# Nanobody designs against a Paenibacillus DUF1934 domain-containing protein

Target: MSVWSPVKLQIHSVADGEKVNQQVVGEALRKGNALYIRYVEEEQLPGSEPIRNTVKITDHSVKLIRHGGVESEQTFEQGKRLPGFYRSPYSSFALSTDTKELSLSLSNLSGKISFSYDLYVFEEQSGQLSISIEIQEDQ

Starting nanobody (numbered sequentially, as is the target): QVQLVESGGGLVQAEGSLRLSCLVSGDIFGGYYMGWYRQAPGKQREFVARIENSAIIEYADSVRGRFTISKDNSKKTLYLQMGSLQPEDTAVYYCRLSPRTTYWGQGTQVTVSS

The two are predicted to dock like this:
């Protein structure tokens, strides 16, 4: 029986040299060859639904999926520039992410993932980012 | 606590330019979602521009190509460069900062004369 288990998440983001740290509660599930993490973003666009995140982690990739006030998918694989999208009430963009580093250190439902990448909006580089997520199973 | 102080509004002739500033004071700036909204008399507040945490920049259709949003992390300041201004751009312009608690500034008046 597949059951989502509660986890605590420490999310560290760096964009343009600025750091943002978040602590959120979420859930984790192993299904097939993937670890899934889900949580709700703290930000809510005015007049929009909350933004729900799903992180799908496999042996060699991370996929970030956002639903609600923002619809988005971004895929990260070491050394690859992969397509994605971003859609909000205001805009719709083709994205791509050129992943420079990807590090996965996971055991069961706990561990750490980190990745750094260049973000492209259509064909123009829009930023350089790094994200790390520390996952702790909540007993 | 966070305070947002807008400045740079005023009266300008059509086709003119203005640069709005939003100084963010307190413990929070950078990597957060930041944006500009405006409200003309008798109308609802409407979206103008925003910077999303992942460095995505969005504009309302009515200002795309004429306005530019930017930020200066060292000065904790969000900017809106407004060019080719038209009377329809007349409004009070508000700065907005997220996440956690949404913060709004008090607004700065922009009036564009024919």
């Amino acid at each position: 029986m597949s059951v989502w288990s509660p986890v605590k998440l420490q999310i560290h983001s760096v964009a343009d040299g600025e750091k943002v740290n978040q602590q959120v509660v979420g859930e984790a599930l192993r299904k097939g060859n993937a670890l899934y993490i889900r949580y709700v973003e703290e930000e809510q666009l005015p007049g929009s639904e909350p933004i729900r995140n799903t992180v799908k982690i496999t042996d060699h990739s991370v996929k970030l999926i956002r639903h609600g006030g923002v619809e988005s998918e971004q895929t990260f694989e070491q050394g690859k520039r992969l397509p994605g999208f971003y859609r909000s009430p205001y805009s719709s963009f083709a994205l791509s992410t050129d992943t420079k580093e990807l590090s996965l250190s996971l055991s069961n439902l706990s561990g750490k993932i980190s990745f750094s990448y260049d973000l492209y909006v259509f064909e123009e580089q829009s930023g350089q980012l790094s994200i790390s997520i520390e996952i702790q199973e909540d007993q | 606590q966070v305070q947002l102080v807008e400045s740079g509004g005023g009266l300008v002739q059509a086709e003119g330019s203005l640069r709005l500033s939003c100084l963010v004071s307190g413990d929070i700036f950078g990597g957060y979602y930041m944006g500009w909204y405006r409200q003309a008399p008798g109308k609802q507040r409407e979206f103008v521009a925003r910077i999303e945490n992942s460095a995505i920049i969005e504009y309302a259709d009515s200002v795309r190509g004429r306005f530019t949003i930017s930020k200066d992390n060292s000065k904790k300041t969000l900017y809106l460069q407004m060019g080719s201004l038209q009377p329809e751009d007349t409004a009070v312009y508000y700065c907005r900062l997220s996440p956690r608690t949404t913060y709004w500034g008090q607004g700065t008046q922009v009036t564009v004369s024919s």

The structures and binding effects described here are plausible, but all were predicted rather than measured.

## 1. T101G

Under T101G, predicted binding to the target was better. The CDR3 threonine had no lasting contact, and glycine only grazed target Glu42. These contacts explained little, though extra loop flexibility may have helped. This mutant became the best design so far.

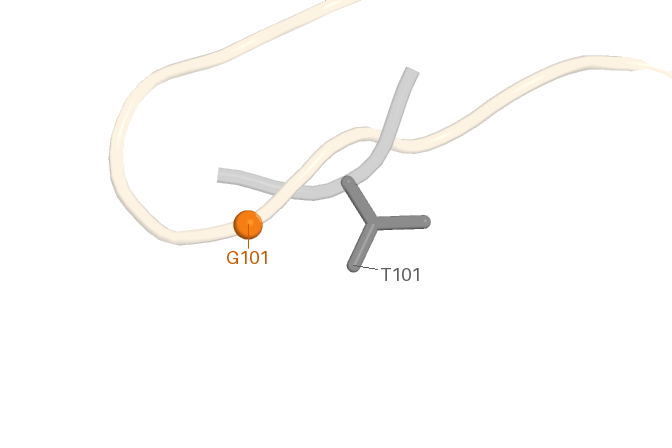
T101G, with no target residue close enough to draw; close-ups show old side chains in gray, new ones in orange and target residues in blue. Dashes in these pictures mark polar contacts in a single prediction; the text goes by what most predictions agree on, which may be fewer bonds.

## 2. I57T

Against the best design so far, I57T likely lost on binding. Both side chains at this CDR2 position merely brushed target Phe93, but binder Tyr33 lost its hydrogen bond to target Glu41, and packing on target Gln22 and Ser91 disappeared. The larger, nonpolar isoleucine may have supported its neighbours. The edit was dropped.

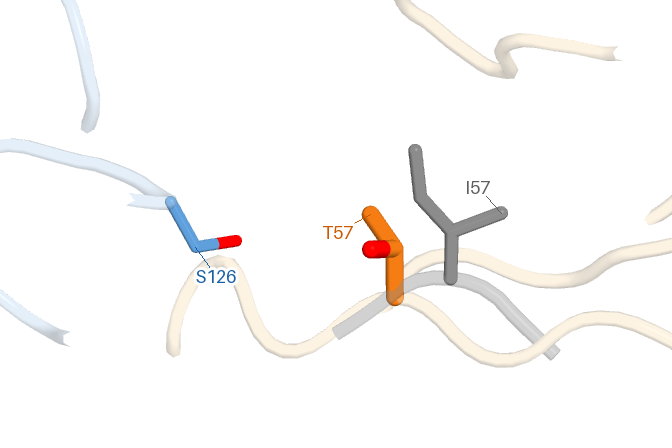
I57T beside target Ser126.

## 3. R50E and P99G

The mutant with R50E and P99G showed essentially no change in predicted affinity. In CDR2, Arg50 had rested on target Leu45 and hydrogen-bonded to target Tyr86; glutamate did neither. CDR3 position 99 stayed peripheral. Binder Tyr37 and Arg96 took up contact with Leu45, perhaps compensating. Neither edit was kept.

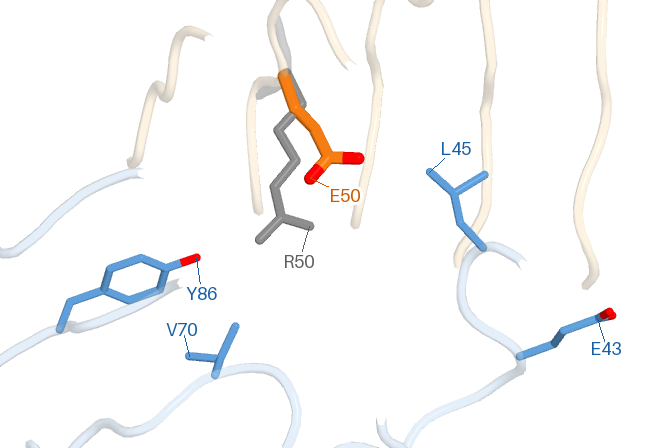
R50E with target Glu43, Leu45, Val70 and Tyr86.

## 4. T102V

With T102V applied, predicted binding was enhanced. The CDR3 threonine had no stable partner, and valine, which swaps its hydroxyl for a methyl, only skimmed target Glu43. Packing on target Gln22 and Tyr90 was lost elsewhere, so contacts did not account for the gain. T102V joined T101G in the best design so far.

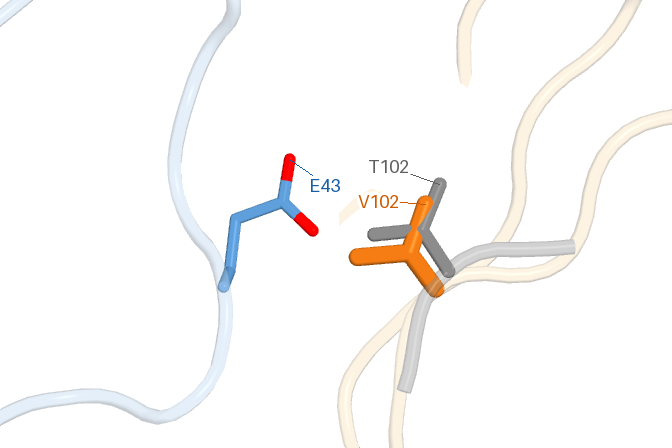
T102V beside target Glu43.

## 5. A55L

Under A55L, predicted binding was much worse. The backbone of CDR2 Ala55 had hydrogen-bonded to target Ser126. The mutant could not be placed reliably on the target, leaving any crowding by the larger leucine a conjecture. Alanine stayed.

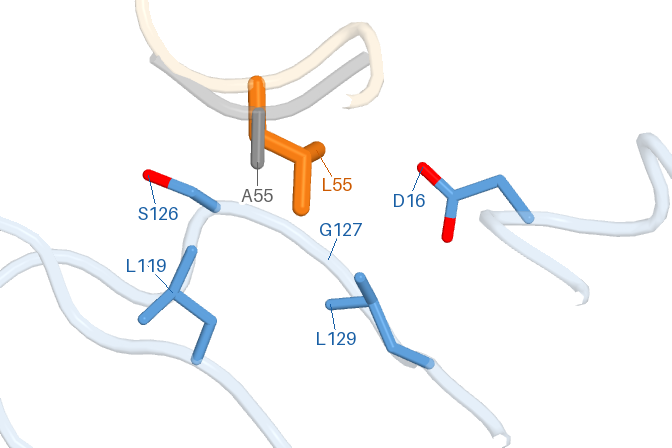
A55L with target Asp16, Leu119, Ser126, Gly127 and Leu129.

## 6. E58D and P99S

E58D with P99S likely tied with the best design so far on binding. In CDR2, the shorter aspartate kept glutamate's hydrogen bonds to target Ser88 and Ser91 but gave up target Tyr86. In CDR3, serine lost proline's packing on target Val20 and Gln22, which binder Tyr32 picked up, possibly balancing the exchange. The pair was not adopted.

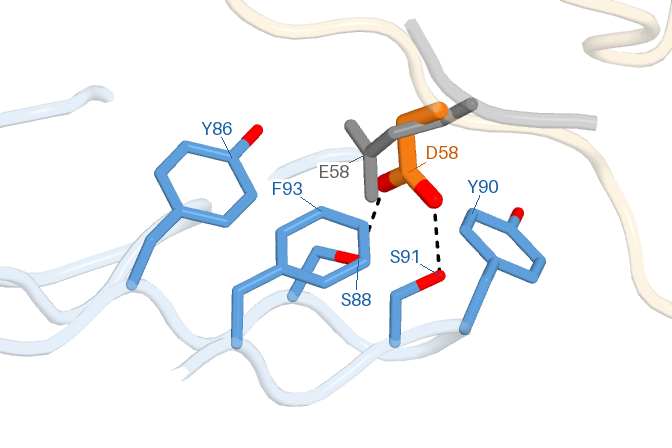
E58D with target Tyr86, Ser88, Tyr90, Ser91 and Phe93.

## 7. I28T and E58D

The mutant with I28T and E58D gained predicted affinity. CDR1 position 28 had no persistent target contact with either residue. Asp58 again traded away target Tyr86 and kept both serine bonds, this time also lying against target Tyr90. Binder Ala55 gained packing on target Leu129, and framework Arg64 hydrogen-bonded to target Ser91. Neither edit could be credited alone, and both entered the best design so far.

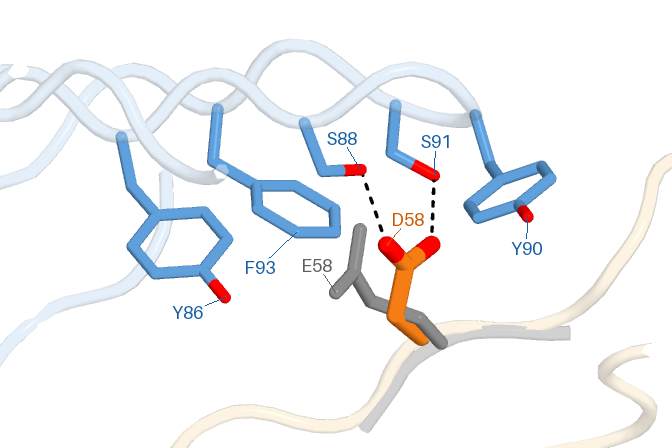
E58D among target Tyr86, Ser88, Tyr90, Ser91 and Phe93.

## 8. N53R and I57P

With N53R and I57P applied in CDR2, predicted binding was sharply reduced. Binder Asn53 had lightly touched target Ser13, Ala15 and Leu129. Arginine formed a salt bridge with target Glu41 and a hydrogen bond to the target's own Asn53, but brought positive charge near target Arg66. Pro57 remained marginal, while packing on target Ala15, Pro46 and Leu119 vanished. Repulsion or a distorted loop could have outweighed the new bonds. Both edits were discarded.

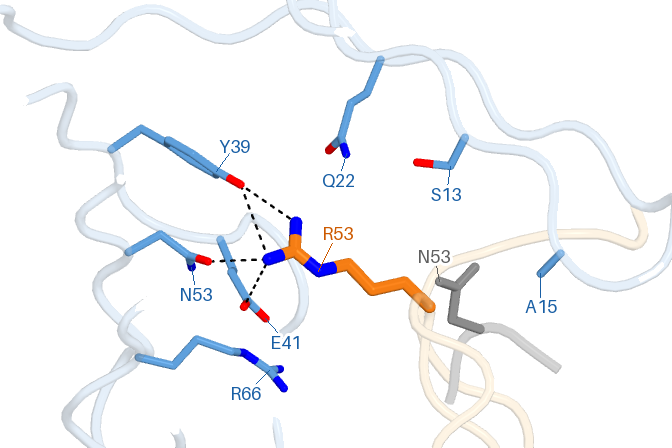
N53R with target Ser13, Ala15, Gln22, Tyr39, Glu41, Asn53 and Arg66.

## 9. S54N and I57P

Under S54N and I57P, predicted binding was far worse. CDR2 Ser54 had nestled against target Ala15, whereas the larger asparagine only grazed target Arg66, Leu119 and Leu129. Proline, like isoleucine, made little contact. Binder Glu52 and Ile56 lost their packing on target Tyr86 and Leu119, respectively, suggesting that the loop had shifted. Neither edit was retained.

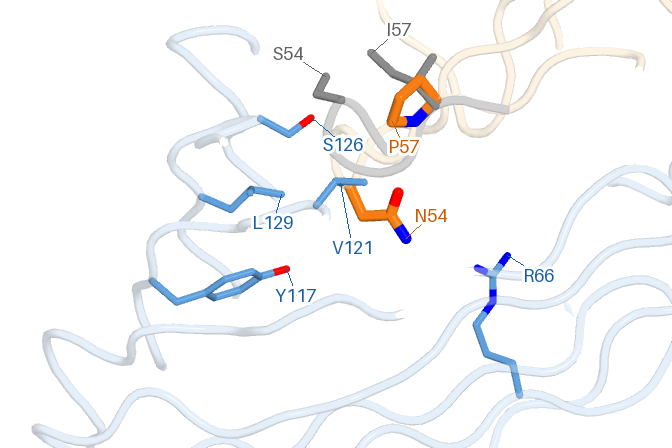
S54N and I57P, with the old binder laid onto the new pose, near target Arg66, Tyr117, Val121, Ser126 and Leu129.

## 10. G31L and Y32H

Against the best design so far, G31L with Y32H likely lost heavily on binding. In CDR1, leucine gave up glycine's faint contact with target Val20, while histidine turned tyrosine's loose contact with target Gln22 into packing and a hydrogen bond. However, CDR2 lost packing on target Ala15, Tyr86 and Leu119, so the local gain may have cost the wider fit. The pair was dropped.

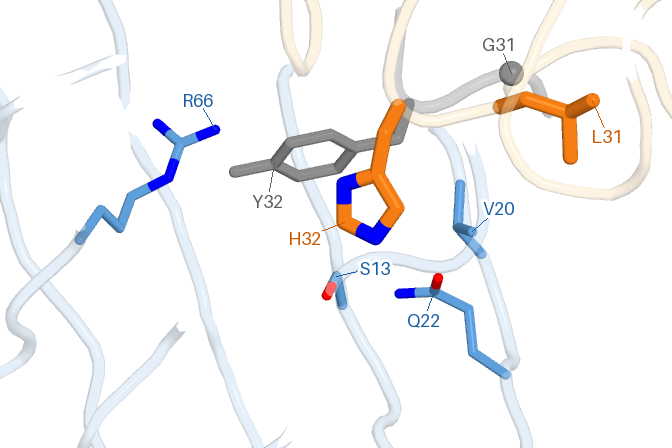
G31L and Y32H with target Ser13, Val20, Gln22 and Arg66.

## 11. R96M

The R96M mutant showed no real change in predicted affinity. CDR3 Arg96 had formed a salt bridge with target Glu43, hydrogen-bonded to the target Gln44 backbone and leaned on target Pro46. Methionine instead lay against target Leu45, which binder Arg50 left. Nonpolar packing apparently substituted for the polar contacts. Arginine was kept.

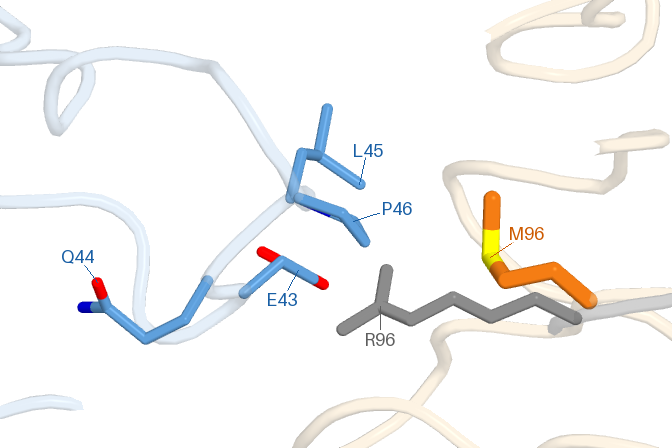
R96M with target Glu43, Gln44, Leu45 and Pro46.

## 12. I57P and P99S

With I57P and P99S applied, predicted binding was reduced. Both positions stayed at the fringe, near target Phe93 and Glu42 or Glu43, respectively. CDR1 gained contacts with target Glu18 and Gln22, but binder Glu52 let go of target Tyr86, and binder Ser54 of target Ala15. Proline's constrained backbone may have disturbed CDR2, though it was never tested alone. Neither edit was carried forward.

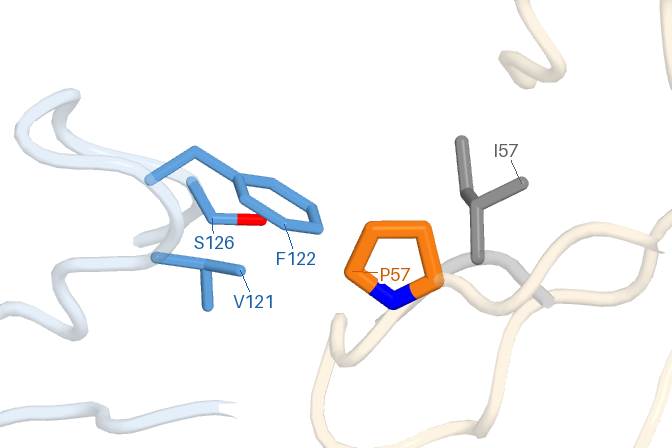
I57P with target Val121, Phe122 and Ser126.

## 13. A55L

Under A55L, now on the design carrying I28T and E58D, predicted binding was much worse. Leucine packed against target Ala15, Gly127 and Leu129 but lost alanine's backbone hydrogen bond to target Ser126. Neighbouring binder residues lost packing on target Tyr86, Ala15 and Leu119, suggesting that the extra bulk pushed CDR2 out of place. Alanine again stayed.

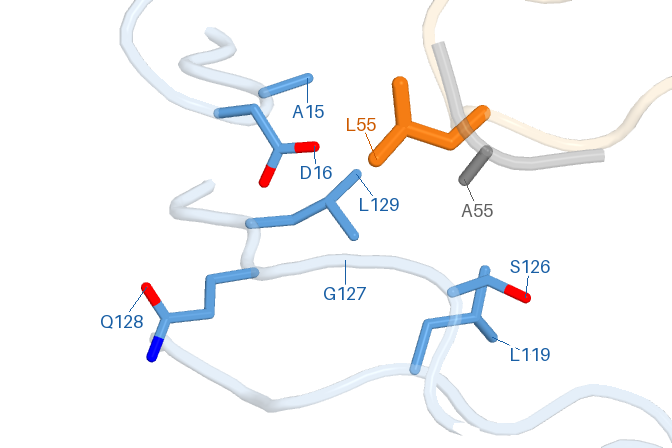
A55L with target Ala15, Asp16, Leu119, Ser126, Gly127, Gln128 and Leu129.

## 14. N53R

Against the best design so far, N53R alone likely lost heavily on binding. Arginine exchanged asparagine's light contacts for hydrogen bonds to target Tyr39 and Asn53, again approaching target Arg66. Binder Ser54, Ala55 and Ile56 lost packing on target Ala15, Leu129 and Leu119, respectively. A long, positive side chain seemed to suit this spot poorly, even without Pro57. The edit was not kept.

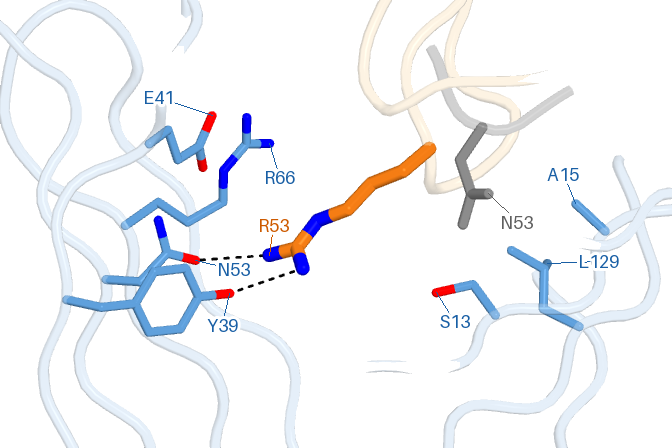
N53R with target Ser13, Ala15, Tyr39, Glu41, Asn53, Arg66 and Leu129.

## 15. I57M and Y59L

The mutant with I57M and Y59L lost predicted affinity. Before and after, CDR2 position 57 only brushed target Phe93, and position 59 target Tyr90 and Ser91. Other CDR2 residues lost packing on target Leu45, Ala15 and Leu129, hinting at an indirect effect on loop shape. Both edits were dropped.

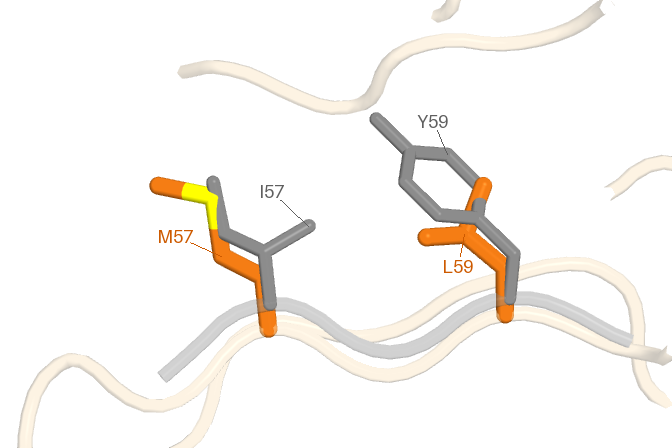
I57M and Y59L, with no target residue close enough to draw.

## 16. R96Y

With R96Y applied, predicted binding was roughly maintained. Like methionine, tyrosine exchanged arginine's contacts with target Glu43, Gln44 and Pro46 for packing on target Leu45. Binder Val102 also reached Leu45 as binder Tyr33 and Arg50 left it, and binder Tyr37 hydrogen-bonded to the Pro46 backbone. These trades apparently cancelled, and arginine remained.

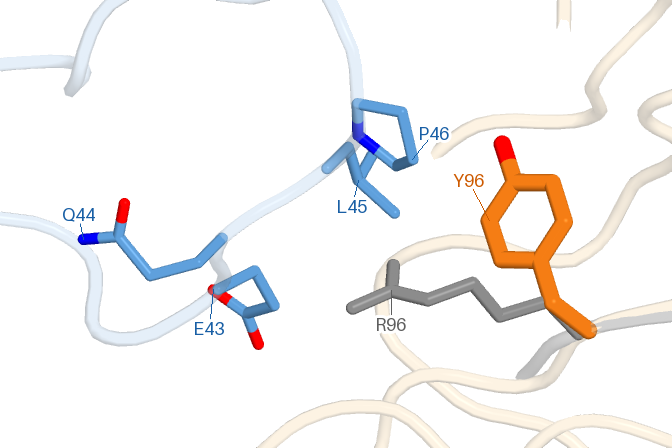
R96Y with target Glu43, Gln44, Leu45 and Pro46.

## The final design

The best design overall was mutant 7, carrying I28T, E58D, T101G and T102V. It was predicted to bind far better than the starting nanobody, with moderate confidence in the modelled interface.

Final sequence: QVQLVESGGGLVQAEGSLRLSCLVSGDTFGGYYMGWYRQAPGKQREFVARIENSAIIDYADSVRGRFTISKDNSKKTLYLQMGSLQPEDTAVYYCRLSPRGVYWGQGTQVTVSS

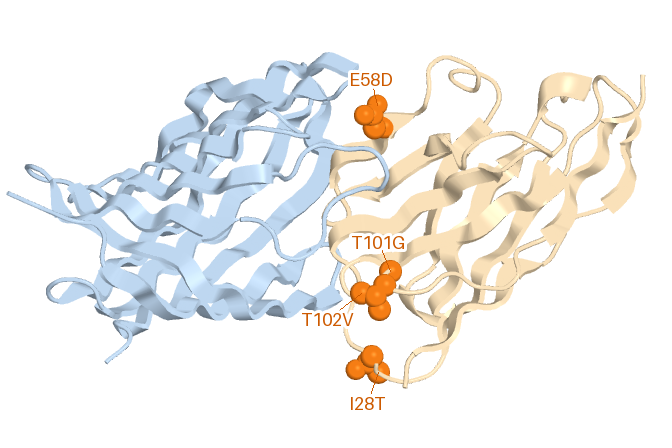
The final complex, with the target in pale blue, the binder in pale orange and side chains that differ from the start as orange spheres.

## What the predictions favored

CDR2 carried much of the modelled interface. Its acidic residues met polar partners: Glu52 paired with target Arg66 and Tyr86, and Asp58 with target Ser88 and Ser91. Small Ser54 and Ala55 fitted against target Ala15, Ser126 and Leu129, while hydrophobic Ile56 covered target Tyr86, Phe93 and Leu119.

Around this core, binder Tyr33 hydrogen-bonded to target Glu41 and Arg66, binder Tyr37 and Trp104 lay against target Pro46, and binder Phe47 against target Tyr90. Facing the target's Glu43–Pro46 loop, binder position 96 accepted arginine, methionine or tyrosine about equally. Nearby, Gly101 and Val102 were favored over threonines despite little direct contact.

The predictions argued against arginine at binder position 53, bulk at 55 and, less conclusively, replacing Ile57, the Gly31–Tyr32 pair or Ser54. Above all, they favored preserving CDR2's close fit: new hydrogen bonds or salt bridges did not make up for losing its packing on target Ala15 and Leu119.